Tuning a minibinder against a fern lectin protein

The target is a jacalin-type lectin domain-containing protein from the fern Ceratopteris richardii, and the sequence used here may cover only one domain of it. The site is made mostly of loops, with a little strand, and mixes aromatic, small and charged residues.

Target sequence: MAPVLAPLQIIGGNGGGRSEVRGWEKGQRIRKIQVFVGGWQIKAIRLWLTGDGDFQEFGSPQGCPSREFTFDDNERVTSMSLWGNGAGTRAGAIKFRTSADREFDYGMTDWGRKREYRIDVGSGIMVGAVYDSGLDIDAQGYWFLSSSVVNTHFSSLRYGHFRGNPVIETLDSYRQTNRSSAPISWTFSGEKEVTMSKKWTSSKEHFFKANAIIKAGVPFFNVKASLEWHTRETSSDERVSEERRKLSWSNGGQLSPGQSISLEAITRKGTLHLPYTGIVTIHLANGAKFTYQETGTFTGIRYSSVEIRNTK

Starting binder, a helical minibinder of 64 residues: MDLEKLEKILAKYMKDIDDEDMLKHFKEMAEKGEYEKLIAVAAEVAPHDRREEIAKELREFFGQ

Every structure and every change in binding described here is a computer prediction, and none has been measured.

In the starting model, the binder's M14, M22, H25, V41 and V45 rest against a patch formed by the target's W40, G86, A87 and W111, with binder D19 beside target K114. The binder's E44 through H48, along with R51, meet a more polar patch that includes the target's K43, R90, D136 and D138. Each step makes substitutions in the current lead, the best design so far, and is compared with it.

The first step is D19G/R51E, which I'd call neutral for predicted binding. Glycine gives up the contact that binder D19 had with target G86 and only grazes K114. At binder position 51, glutamate removes a positive charge from beside target R90, but also loses the salt bridge to D136. Elsewhere, binder D21 gains a hydrogen bond to the backbone of target G112. Gains and losses may cancel, and the starting design remains the lead.

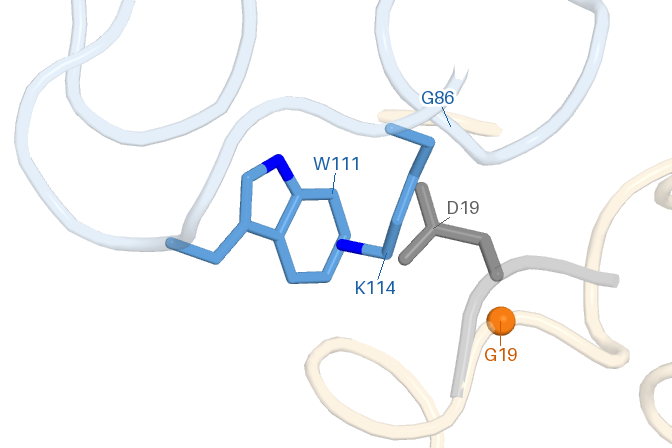
D19G near target G86, W111 and K114, with the old side chain in gray, the new one in orange and target residues in blue. Dashes in these pictures mark polar contacts in a single prediction; only those that persist from model to model count as bonds in the text.

Against the current lead, D21I/H48R is predicted to leave binding about unchanged. Binder position 21 only brushes the target with either side chain. Binder H48 hydrogen bonds to target R90 and D138, whereas arginine forms a salt bridge with D138 and lies against G134. It also brings its positive charge close to R90, which may offset the new attraction. Neither substitution is kept.

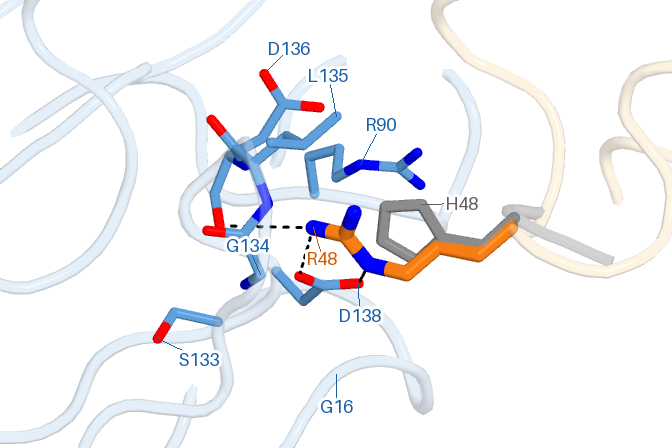
H48R with target G16, R90, G134, D136 and D138 among the surrounding residues.

Once V45I is introduced, the modelled binding is neither tighter nor weaker. Binder V45, in the third helix, sits against target W40 and A87 and makes a backbone hydrogen bond to T89. Isoleucine keeps W40 and T89 and trades A87 for W111. That looks like an even exchange of nonpolar contacts, and the lead keeps its valine.

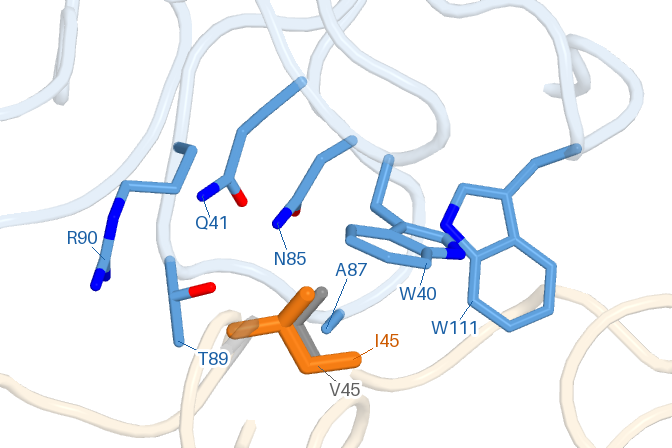
V45I among target W40, A87, T89 and W111.

Given D16A/E20T/V45L, the binder will likely bind worse. The model cannot place this variant on the target with confidence, so there are no new contacts to read. Binder D16 and E20 were only at the fringe of the interface, while V45 was well inside it. Leucine's different branching could fit poorly there, but the three changes cannot be separated. All are dropped.

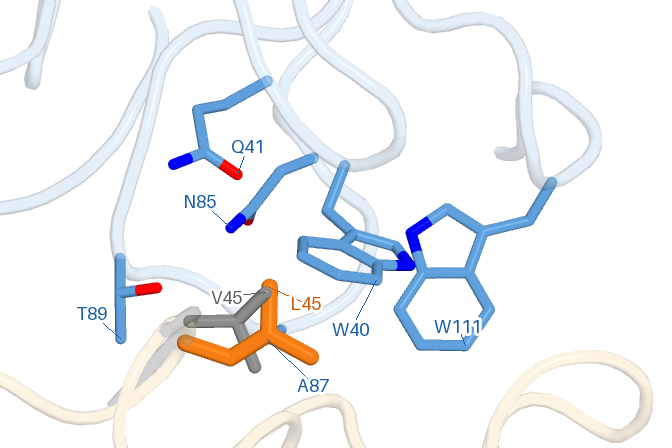
V45L with target W40, Q41, N85, A87, T89 and W111.

Next comes M22Y, and on the prediction I'd call it neutral. Binder M22, in the second helix, nestles against target G86, A87 and W111. Tyrosine keeps G86 and W111, swaps A87 for N85 and adds a hydrogen bond to the backbone of G112. The position seems to have room for a ring without profiting from one, so methionine stays.

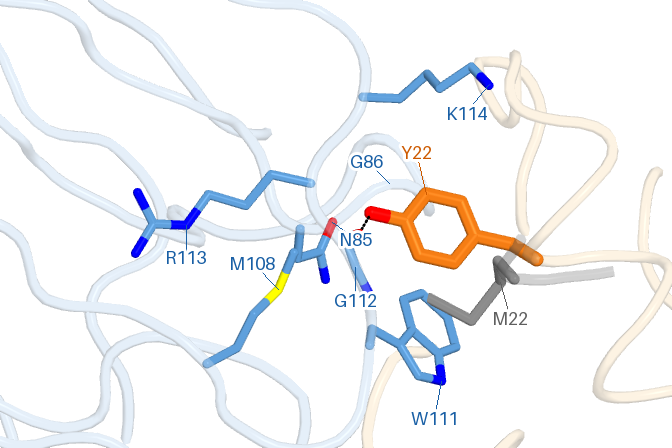
M22Y beside target N85, G86, W111 and G112.

Compared with the current lead, D19Y/A46Q is predicted to make a far poorer binder. No reliable bound arrangement emerges. Binder D19 lay against target G86 and K114, and binder A46 made a backbone hydrogen bond to target R90. Both replacements are bulkier, so crowding is plausible at either spot, though neither can be singled out. The pair is discarded.

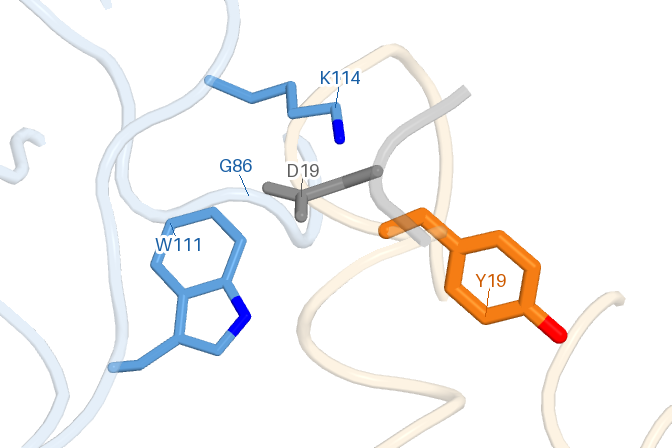
D19Y, laid onto the earlier design's pose, near target G86, W111 and K114.

With D16G/H25P in place, the binder is predicted to bind more tightly. Binder position 16 remains marginal, and proline at 25 leans on target W40 as histidine did. The new contacts appear nearby: binder D19 exchanges its close packing against target K114 for a salt bridge, D21 hydrogen bonds to the backbone of target G112, and M22 makes a backbone hydrogen bond to target W111. Glycine frees a backbone and proline restricts it, so together they may reseat this stretch of the binder. Neither can take the credit alone, and both enter the new lead.

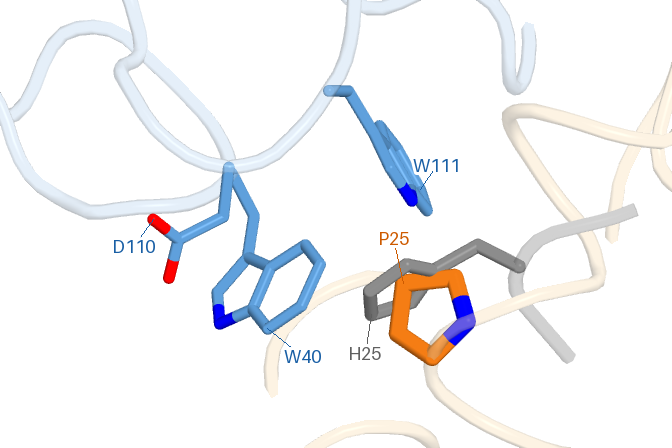
H25P next to target W40, D110 and W111.

If the binder is given K15P/G63S, it is expected to bind worse. Binder K15 makes a backbone-to-backbone hydrogen bond with target A87. Proline, which has no amide hydrogen and limits the loop's shape, loses that bond and only skims A87 and G88. Binder M22 also loses its contact with target A87 and its hydrogen bond to W111. Position 63 has no lasting contact in either form, so proline is the likelier cause, though it is not tested alone. The lead is unchanged.

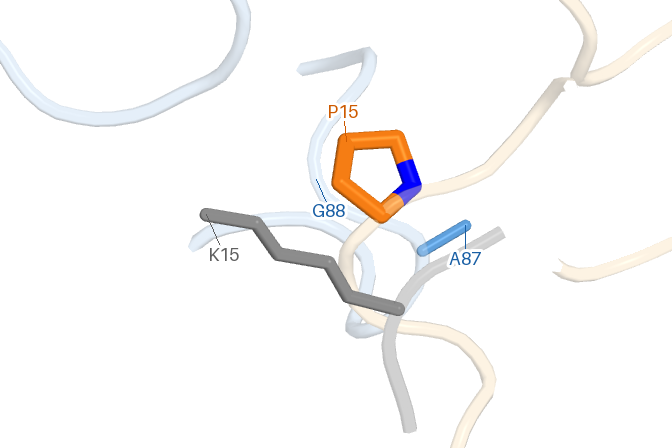
K15P beside target A87 and G88.

I'd call R51V a predicted winner. Binder R51, in the fourth helix, forms a salt bridge with target D136 but also sits near the like charge of R90. Valine makes no lasting contact with the target, while binder D19 settles back against target K114. Perhaps a charge of either sign is awkward between an arginine and an aspartate. That would fit the lack of gain when glutamate was tried here, although it came with D19G and on an earlier lead. R51V is carried forward.

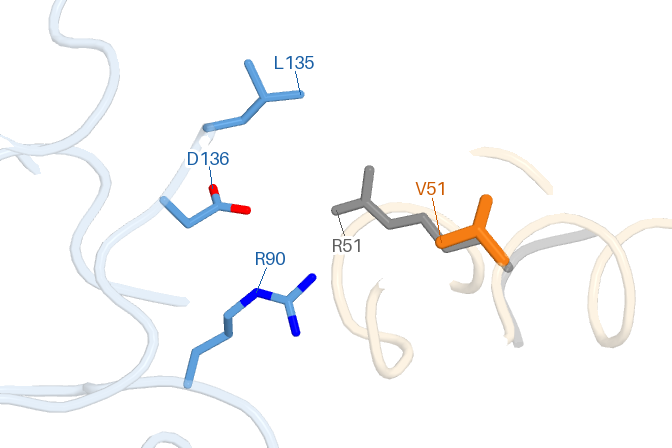
R51V near target R90, L135 and D136.

Tried against this newer lead, V45I is predicted to give a poorer binder. Binder V45 now already reaches both target W40 and W111, and isoleucine has the same partners, including the backbone bond to T89. Binder I17 even gains a contact with target W111, so the contacts do not explain the decline. One possibility is that the space has become too snug for an extra carbon. A substitution that was harmless in one background can be costly in another, and valine stays.

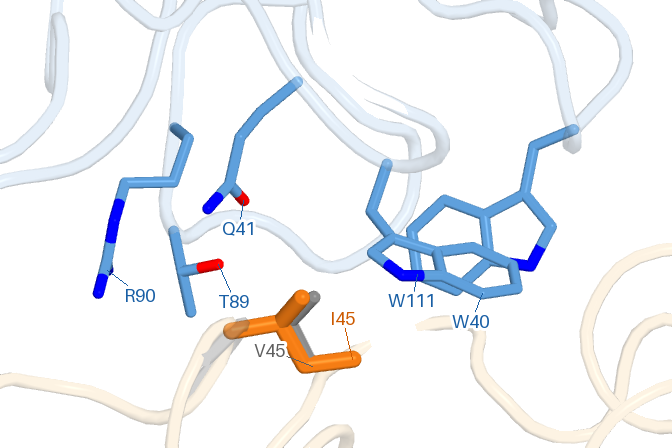
V45I with target W40, Q41, T89, R90 and W111.

Once R50K is introduced, predicted binding is about the same. Binder position 50 lies in a loop and has no persistent contact with the target as arginine or lysine. The swap also preserves the charge, so there is little for the interface to notice. It is not adopted.

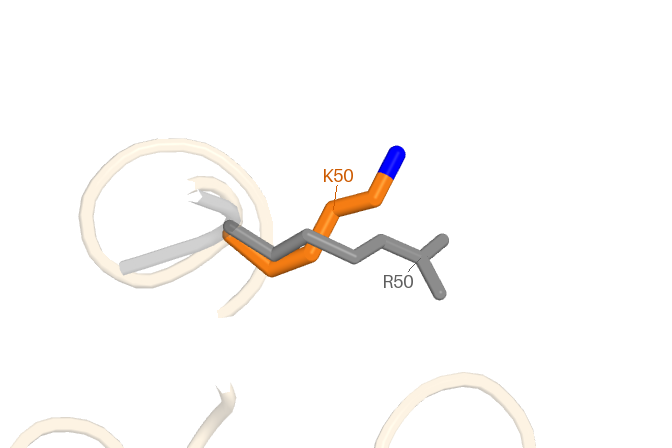
R50K, with no target residue close enough to be drawn.

Given A40E/V45I, the binder will likely bind far worse. Binder I45 keeps valine's partners, and position 40 stays off the target, yet binder M22 loses its backbone hydrogen bond to target W111 and binder F26 loses its contact with that residue. V45I alone did less harm to this same lead, which implicates A40E in the additional loss. A larger, charged side chain in the third helix may disturb how the binder's helices sit together. Both are left behind.

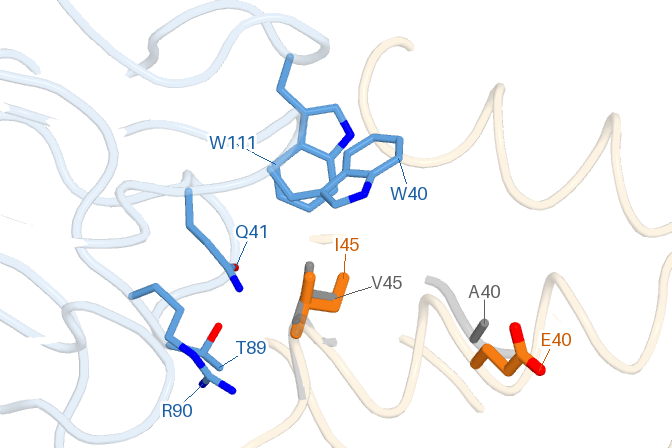
V45I and A40E, with target W40, Q41, T89, R90 and W111.

As for E28N/R50K/F62L, I'd call it a winner in the model. None of these binder positions holds a contact with the target before or after, so the contacts offer no explanation. R50K alone made no difference, which points to E28N, F62L or the combination, perhaps acting through the binder's fold or overall charge. All three join the lead.

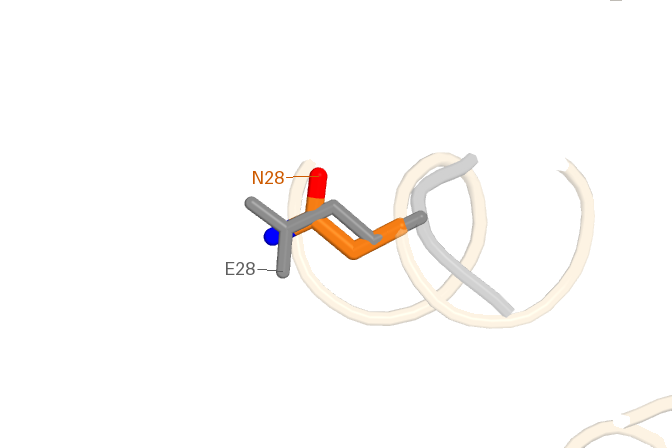
E28N, with no target residue near enough to be shown.

Against the current lead, M14Q/F26L/E44A is predicted to leave a far poorer binder. At binder position 14, glutamine hardly reaches target A87, where methionine sat closely. Leucine at 26 loses phenylalanine's contact with target W111. Alanine at 44 keeps the backbone hydrogen bonds to target Q41 and R90 and removes a like charge near D136, but forfeits the salt bridge to K43. Binder D21 and M22 also lose their hydrogen bonds to target G112 and W111. A new contact between binder M29 and target W40 and a salt bridge from binder D19 to target K114 evidently do not compensate. The blame cannot be divided among the three, and none is kept.

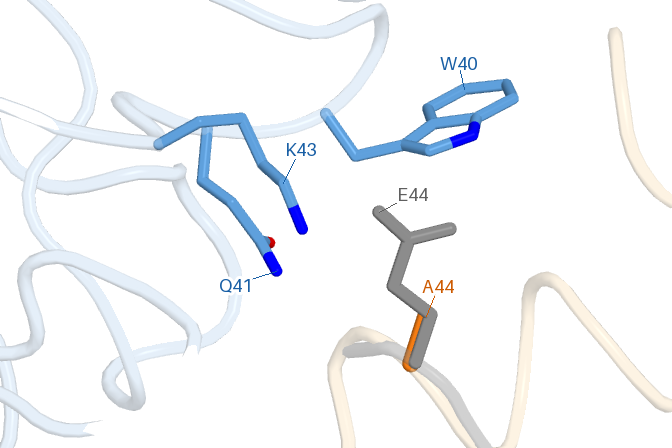
E44A near target W40, Q41 and K43.

The best design overall is therefore the one carrying D16G/H25P/E28N/R50K/R51V/F62L. It is predicted to bind far better than the start, and its interface is modelled with confidence.

Final sequence: MDLEKLEKILAKYMKGIDDEDMLKPFKNMAEKGEYEKLIAVAAEVAPHDKVEEIAKELREFLGQ

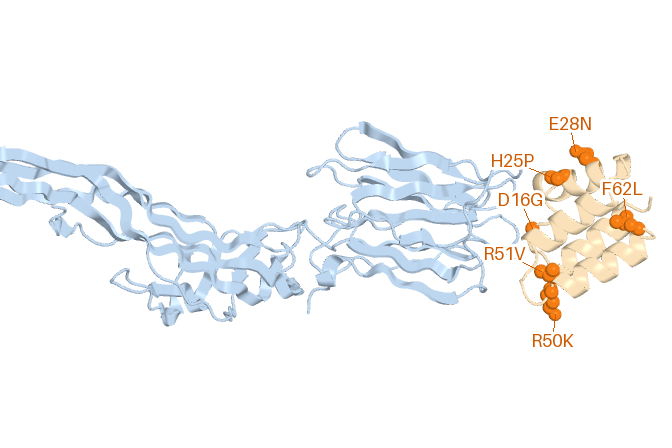
The whole final complex, with the target in pale blue, the binder in pale orange and the side chains that differ from the start as orange spheres.

For this target, the predictions favor nonpolar cover over W40, W111 and A87. The binder supplies it with M14, M22, P25, F26, V41 and V45. Position 22 accepted tyrosine in the starting design, while position 45 does best with compact valine. Backbone hydrogen bonds also carry the interface, running from binder K15 to target A87, M22 to W111, E44 to Q41 and R90, V45 to T89, and A46 to R90. Around the rim, the favored design places acidic D21 and E44 opposite target K114 and K43, a hydrogen-bonding H48 at target D138, and an uncharged residue at binder position 51, near target R90 and D136.

The predictions argue against enlarging binder position 45 once it meets both tryptophans, and against glutamate at 40. With less certainty, since these changes came in groups, they also discourage proline at 15, added bulk at 19 and 46, and giving up the side chains of M14, F26 and E44.